# Fitting a minibinder to a universal stress protein

This site on a universal stress protein from Oscillatoriophycideae mixes aromatic and aliphatic side chains with charged groups and exposed backbone. A binder has to cover oily surface while giving polar atoms new partners for the water they lose. All structures and binding effects described here come from a prediction model, not from laboratory measurement.

Target sequence: MYQNILVALDNSPTSEEVFHTALMLAKCFNAQLMLLHVLSPEAPDSPINFAPYATSYDIVIVEKYQREWEKFKQDSLDKLKTLAEQANEQGIKTNYAQYYGSPGRLICDQATQSKADLIVMGRRGHSTLNELFLGSVSSYVIHHSHCCIHLVQS

Starting minibinder, 77 residues: DNNGKKAIVLLPKGDYIYLFMIYYDDKGAIAPPFKIDKEIFEKHKERFEKFIKENNYYEGYSKEELKKIAEEELKKL

Computed backbone of the complex, before any changes:
Amino acid sequence: MYQNILVALDNSPTSEEVFHTALMLAKCFNAQLMLLHVLSPEAPDSPINFAPYATSYDIVIVEKYQREWEKFKQDSLDKLKTLAEQANEQGIKTNYAQYYGSPGRLICDQATQSKADLIVMGRRGHSTLNELFLGSVSSYVIHHSHCCIHLVQS
Amino acid sequence: DNNGKKAIVLLPKGDYIYLFMIYYDDKGAIAPPFKIDKEIFEKHKERFEKFIKENNYYEGYSKEELKKIAEEELKKL
């Protein structure tokens, strides 16, 4: 019986389905949710990606990147808050967190730290090649996680 | 709050200043640095300094610890 469900969300088209699947499972098991979004500037869905071999940046570009990054971060956090509010209104205790770093590693670490007994996540992300069964994040989580994993197919 | 903790570190190397943004929550992470020509940095020094002052929120780390983190990342470049 699941009691603590970690929900890994990104900005891919499947994130809404991932959340709704996790909410349904939480209702079935009377479990609580932890909604997790990991920010990565190297991710394809990052609003600003800068090449590491650019010869030089000026202050205007540095300022623009910071504003776009903060907007992206805040919009993603507001979405997490809205989803948590929706789940709590339906009687499912739900918290949320946003971290910067490597998605696969942080998902596994947060699952352990929160004592999650189920991880709910997408099978593939934005950048996954159509011919692959799994994205890089879901593949990492499957190989390194100590708890059950529910993959949501888009 | 972990989401508000950010530090900016500047490291000179060759003809460039490398501006690192370090996000430090439980897992710590550092973005790739902005590589800035020293002449461009000096030309706009006051604006860079204002940007740094307005975006630098380091609590719990010393400046020496943040510099060491950035120096280790610079070696990878």

Each trial makes replacements in the template, meaning the best binder so far. The first template is the starting design, which has no reliably predicted position on the target.

## The binder's first helix and neighbouring strands

In trial 1, binding under Arg47Lys and Phe48Val is predicted to be impaired. The first helix keeps a positive charge and loses an aromatic ring, but neither design docks convincingly, so contacts cannot explain the result.

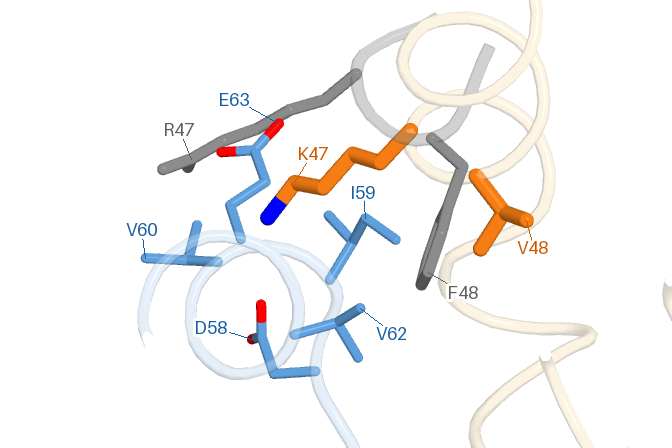
Arg47Lys and Phe48Val near target Asp58, Ile59, Val62 and Glu63, with old side chains gray, new ones orange and target residues blue. These views use one predicted model apiece and draw its polar contacts as dashes; a bond that most other predictions lack is treated as absent in the text.

Trial 2 sets Tyr23Trp and Ala29Val against the template, and the prediction is about equivalent. Contacts do emerge: the second strand's tryptophan lies against target Trp69 and Tyr100, and the third strand's valine against target Pro41 and Gly101. Neither replacement is kept.

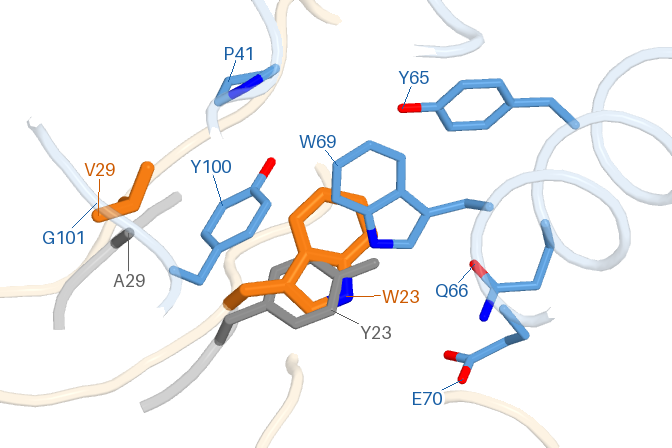
Tyr23Trp and Ala29Val with target Pro41, Trp69, Tyr100 and Gly101.

In trial 3, the Asp25Ser and Phe48Met variant is expected to bind more weakly than the template. The second strand loses a charge and the first helix trades a ring for a flexible chain, with docking still unresolved.

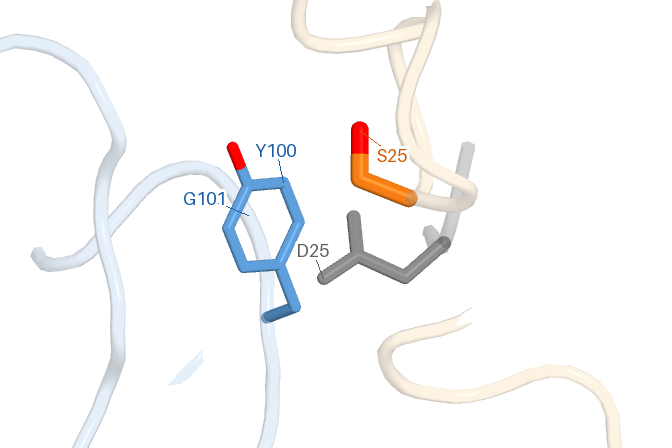
Asp25Ser near target Tyr100 and Gly101, with the old binder overlaid on the new pose.

Under Asp26Gly and Asp37Leu, in trial 4, modelled binding suffers. Carboxylates disappear from a loop and the third strand. Glycine may loosen the loop, but there is no dependable interface to interpret.

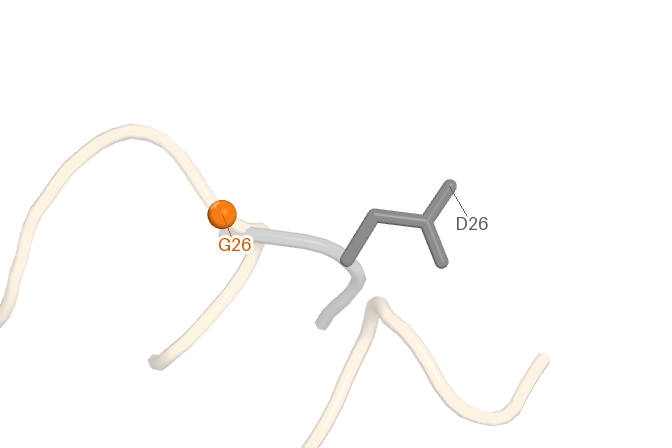
Asp26Gly, with the old binder overlaid on the new pose and no target residue near enough to draw.

Trial 5, Lys27Asn with Ile52Pro, is computed to be worse than the template. A loop loses a positive charge, and the first helix receives proline, which cannot donate a backbone hydrogen bond. Helix distortion is plausible, though placement remains uncertain.

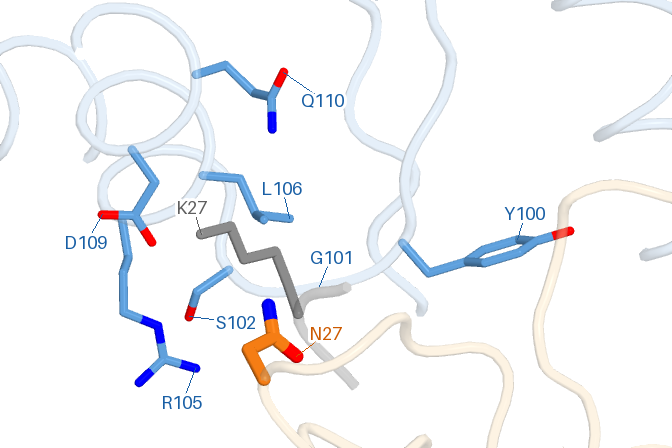
Lys27Asn near target Tyr100, Arg105 and Asp109.

The Ile40His and Phe51Tyr variant of trial 6 has weaker predicted binding. Both replacements make oily positions on the first helix more polar, and no trustworthy contacts appear. The starting design remains the template.

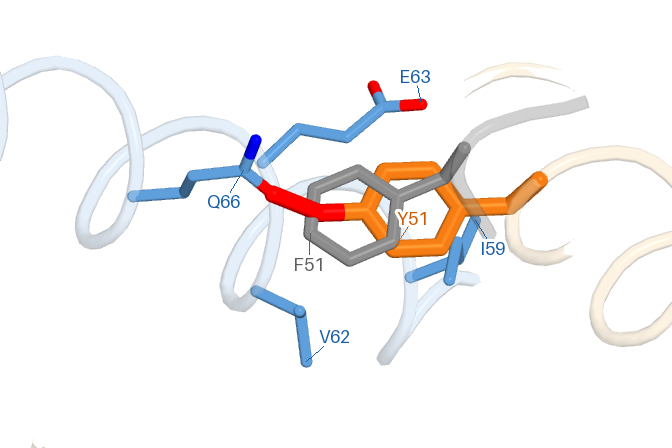
Phe51Tyr beside target Ile59, Val62, Glu63 and Gln66.

## Around the target's Ser56 to Asp58 loop

In trial 7, predicted binding under Asp37Glu and His44Lys is improved, and the binder now has a defined position. On the first helix, Lys44 rests against target Asp58 and Ile59 and forms a salt bridge with the aspartate. On the third strand, Glu37 touches target Ser56 and hydrogen-bonds to it through its own backbone. Charge pairing may help locate the binder, but neither replacement is tested alone. Both enter the template.

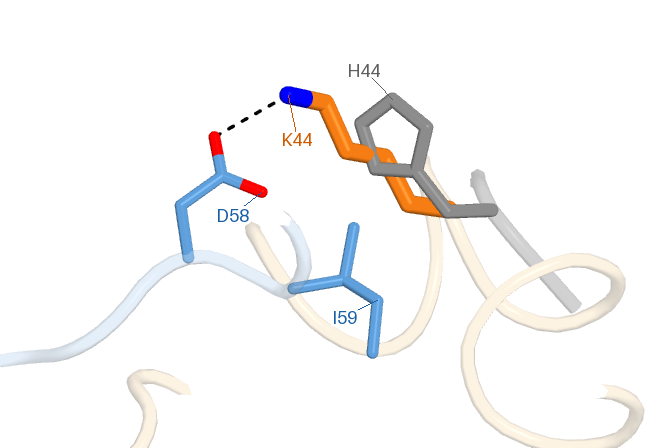
His44Lys beside target Asp58 and Ile59.

Trial 8 compares Phe34Leu and Lys35His with this template, and the prediction is worse. On the third strand, Phe34 had nestled among target Tyr57, Val62 and Tyr65, while Lys35 paired backbone to backbone with that Tyr57. Docking now becomes uncertain. Leucine may fill the aromatic site poorly, or histidine may disturb the pairing.

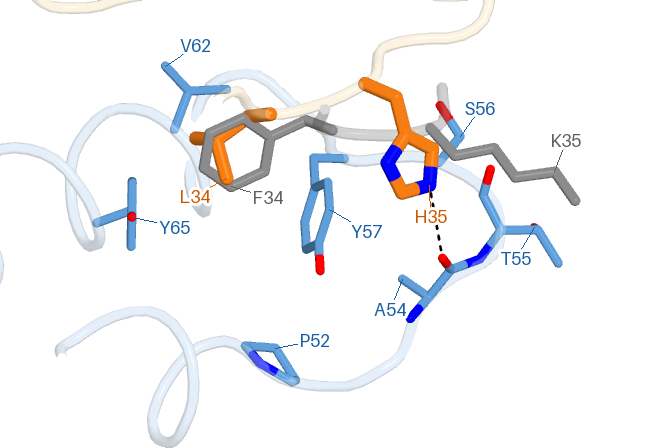
Phe34Leu and Lys35His with target Thr55, Tyr57, Val62 and Tyr65.

In trial 9, the Lys27Glu, Ile36Ala and Arg47Asn variant is expected to bind far more weakly. Binder Lys27 sat near target Arg105, so reversing its charge looks attractive. However, binder Ile36 covered target Tyr57, and binder Arg47 lay along target Ile59 while pairing with Glu63. Shortening both may outweigh any relief of repulsion, and no reliable placement survives.

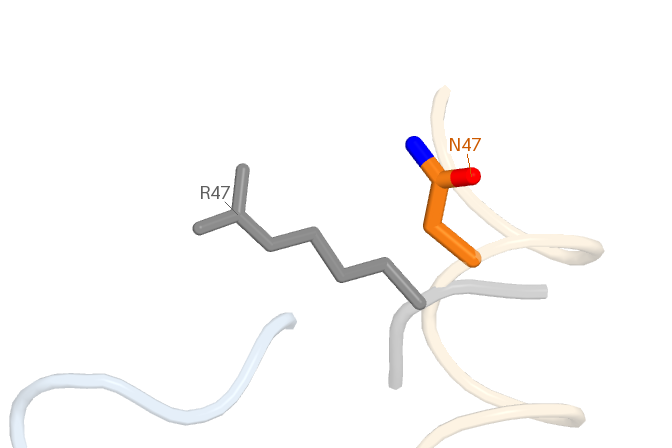
Arg47Asn, with the old binder overlaid on the new pose and no target residue within drawing range.

Binding under Asn3Ile, Lys27His and Ile36Leu, in trial 10, is modelled as impaired, again with uncertain docking. Binder loop residue Asn3 only grazed target Lys73 and Tyr100, and histidine should reduce repulsion from target Arg105. Leucine's different branching might fit target Tyr57 less well, but the effects cannot be separated.

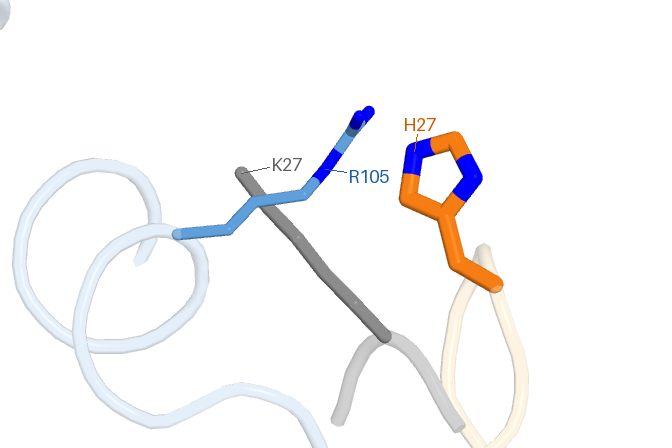
Lys27His near target Arg105, with the old binder overlaid on the new pose.

Trial 11, with Asp26Pro, Phe51Tyr and Lys76Leu, comes out worse in prediction and loses the defined pose. Binder Asp26 only brushed the target, and Lys76 on the second helix had no steady partner. Binder Phe51, however, lay against target Ile59, Val62, Glu63 and Gln66. Burying an added hydroxyl there could be costly, as could constraining the loop with proline.

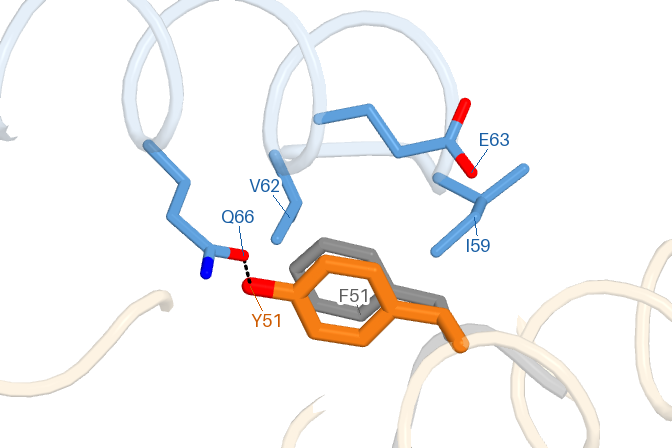
Phe51Tyr among target Ile59, Val62, Glu63 and Gln66.

The Ile40Arg and Lys76His variant of trial 12 is computed to bind more weakly. Binder Ile40 leaned on target Asp58, so arginine might seem a natural partner, yet docking becomes unreliable. Perhaps it crowds binder Lys44, which already pairs with that aspartate, although the second-helix replacement may also matter. The trial 7 template stands.

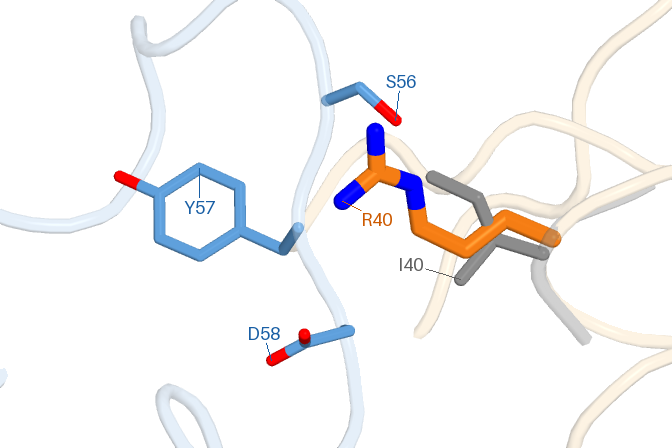
Ile40Arg beside target Ser56, Tyr57 and Asp58.

## The patch around target Pro41, Trp69 and Tyr100

In trial 13, predicted binding under Ile30Val and Pro32Ile is greatly improved. Both third-strand positions previously only skimmed target Glu42. Now Val30 meets target Pro41 and Tyr100, while Ile32 settles among target Pro41, Ile48 and Trp69. Binder Tyr23 gains packing and a hydrogen bond with target Glu70, binder Lys27 reaches target Tyr99, and binder Ala31 leaves target Pro41.

Valine and isoleucine branch at the beta carbon and favor extended backbone, whereas proline interrupts regular strands. The pair probably presents a better-shaped oily surface to this patch. Both are carried forward and share the credit.

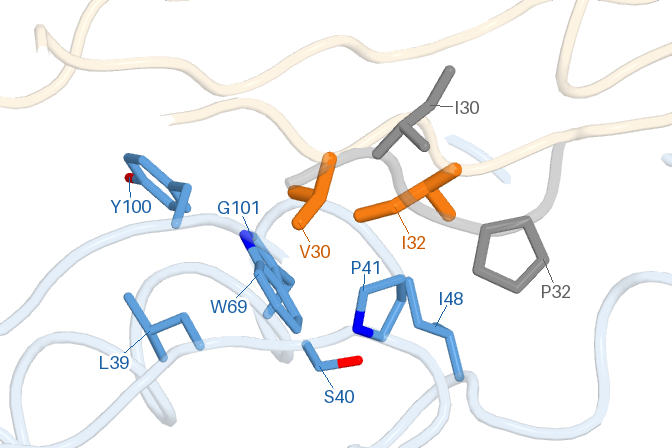
Pro32Ile and Ile30Val with target Pro41, Ile48, Trp69 and Tyr100, the old binder overlaid on the new pose.

Trial 14 sets Tyr23Gln and Asp25Tyr against the new template, with a far worse prediction. On the second strand, Gln23 hydrogen-bonds to target Trp69 and Lys73 but gives up the tyrosine's contact with target Glu70. Tyr25 spreads over target Gln98, Tyr99 and Tyr100, without the aspartate's hydrogen bond to the Tyr100 backbone. Binder Ile32 also loses target Trp69. The new contacts apparently cannot substitute for the old geometry.

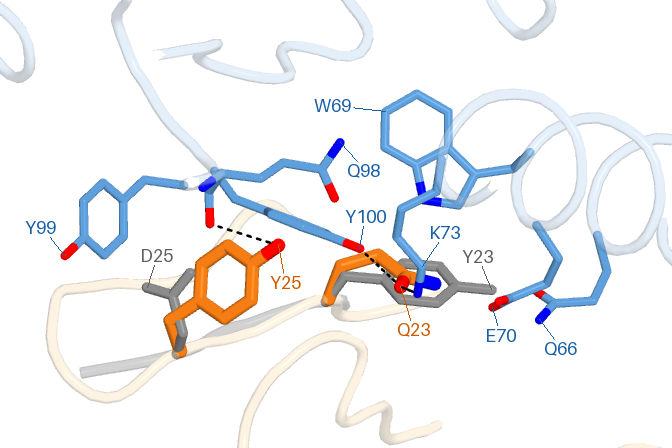
Asp25Tyr and Tyr23Gln with target Trp69, Glu70, Lys73, Tyr99 and Tyr100.

## Polar contacts along the target's helix and loop

In trial 15, the Lys6Val and Ile36Ala variant is expected to bind far more weakly. Valine on the first strand cannot keep the lysine's salt bridge with target Glu70, and alanine scarcely reaches target Tyr57. Binder Tyr23 also loses its hold on target Glu70, suggesting that the damage spreads beyond the replaced residues.

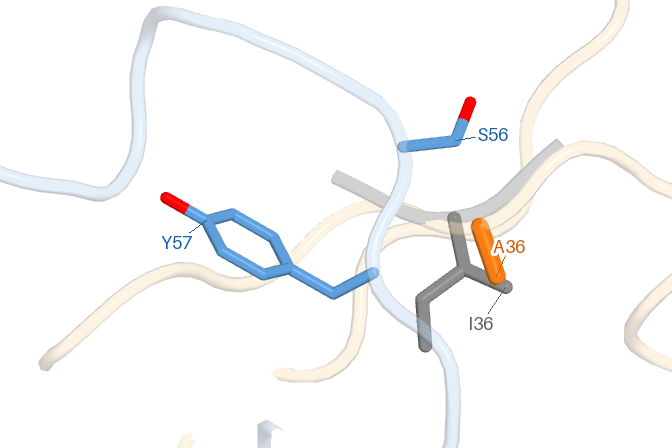
Ile36Ala beside target Ser56 and Tyr57.

Under Lys44Leu and Phe48Trp, in trial 16, modelled binding is roughly preserved. Leucine forfeits the salt bridge with target Asp58 and only brushes target Ile59. Tryptophan keeps the phenylalanine's contacts with both and extends to target Val62. Extra packing may offset the lost charge pair, or both effects may be small. The template is unchanged.

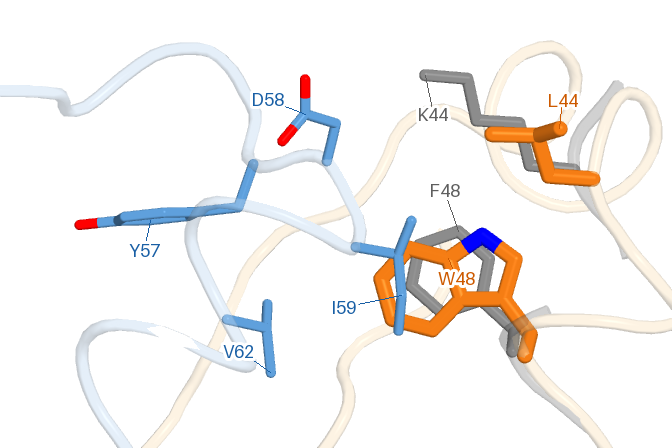
Phe48Trp and Lys44Leu with target Asp58, Ile59 and Val62.

Trial 17, combining Asp26Glu, Glu37Lys and Asn56Ser, is computed to be better than the template. The replaced residues' contacts do not explain why: loop residue 26 still grazes target Tyr99, residue 37 keeps its packing and backbone hydrogen bond with target Ser56, and loop residue 56 has no steady partner. Elsewhere, binder Lys35 gains target Thr55, while binder Lys27 loses a backbone hydrogen bond to target Arg105. A more positive binder may suit this acidic neighbourhood. All three replacements join the template.

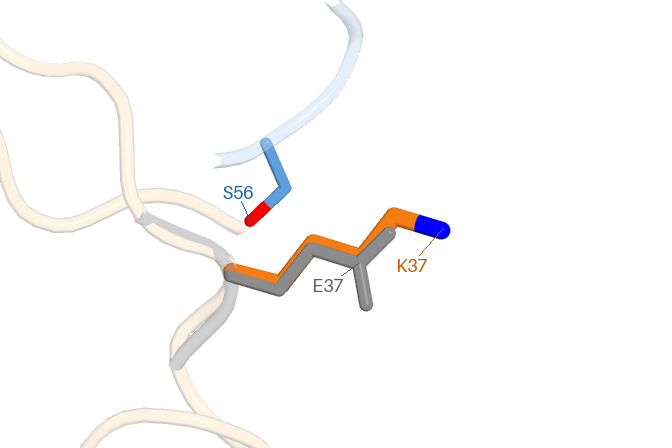
Glu37Lys beside target Ser56.

## The binder's strands against the target's aromatic rings

The Ile32Val and Asn55Leu variant of trial 18 has far weaker predicted binding. In the template, Ile32 touches target Pro41, Ile48, Phe50 and Trp69, whereas the shorter valine reaches only target Ile48 and Tyr65. On the first helix, Leu55 touches target Gln66 but cannot hydrogen-bond as asparagine did, and binder Tyr23 switches from target Glu70 to Gln66. Looser packing and rearranged hydrogen bonds may both contribute.

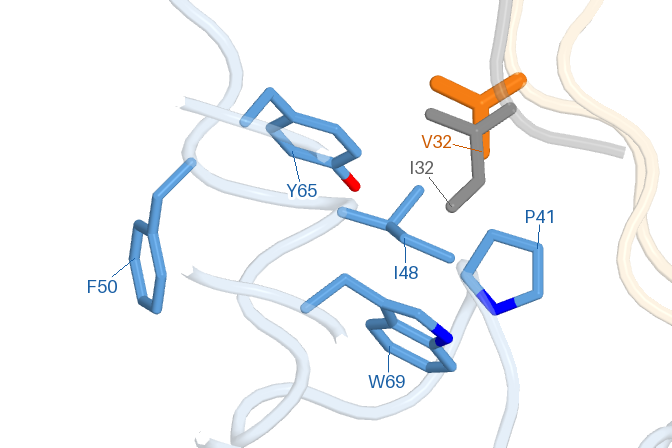
Ile32Val among target Pro41, Ile48, Phe50, Tyr65 and Trp69.

In trial 19, binding under Asn3Thr and Asp25Met is predicted to be impaired, and the binder shifts. Thr3 now rests on target Tyr100. Met25 covers target Pro41, Tyr100 and Gly101 but lacks the aspartate's hydrogen bond to the backbone. Binder Gly4 gains a backbone hydrogen bond to target Lys73, while binder Met21 and Tyr23 leave target Gln66 and Glu70, respectively. Aspartate may help hold the strand in register, though it is never replaced alone. Neither replacement is kept.

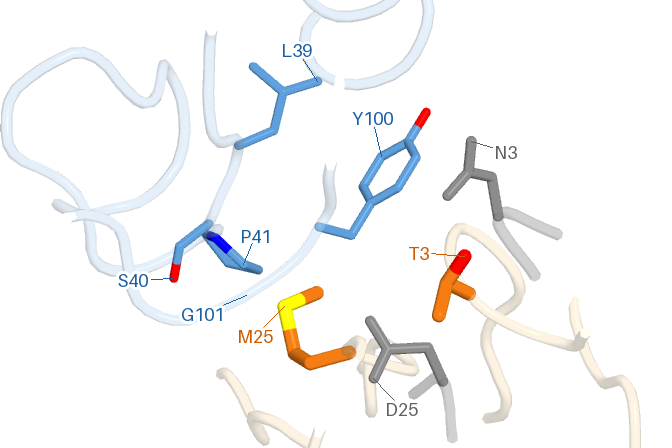
Asp25Met and Asn3Thr near target Pro41, Tyr100 and Gly101, with the old binder overlaid on the new pose.

## The whole interface

The best design comes from trial 17 and is predicted to be far better than the start, with a confidently modelled interface. Relative to the start, it carries Asp26Glu, Ile30Val, Pro32Ile, Asp37Lys, His44Lys and Asn56Ser.

Final sequence: DNNGKKAIVLLPKGDYIYLFMIYYDEKGAVAIPFKIKKEIFEKKKERFEKFIKENSYYEGYSKEELKKIAEEELKKL

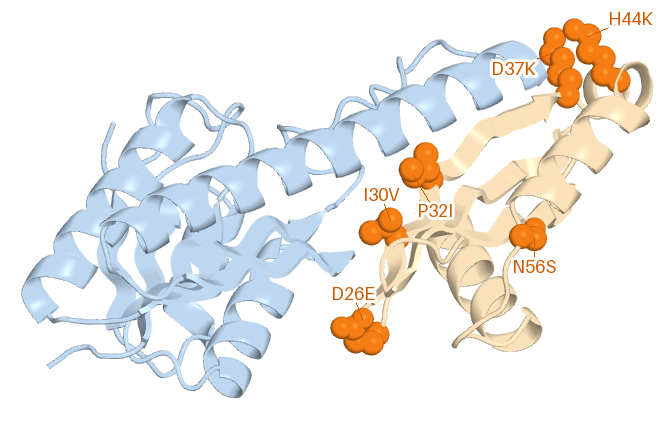
The final complex, with the target pale blue, the binder pale orange and side chains that differ from the start as orange spheres.

The predictions favor a third strand with closely fitted hydrophobic side chains: Val30 against target Pro41 and Tyr100, Ile32 among target Pro41, Ile48, Phe50 and Trp69, and aromatic Phe34 and branched Ile36 around target Tyr57. Binder positions 35 and 37 secure the target loop through backbone hydrogen bonds.

Around this core, they favor matched polar partners. Binder Lys6 and Tyr23 engage target Glu70, binder Asp25 meets the target Tyr100 backbone, and binder Asn55 hydrogen-bonds to target Gln66. The first helix lays Phe48 and Phe51 over target Ile59 and offers Lys44 and Arg47 to target Asp58 and Glu63, although leucine at 44 is tolerated alongside tryptophan at 48.

They disfavor designs that shrink binder positions 32, 34 or 36, make 40 or 51 more polar, or exchange the polar partners at 6, 25 and 55 for oily groups. Because every trial combines replacements, each single-position preference remains an inference.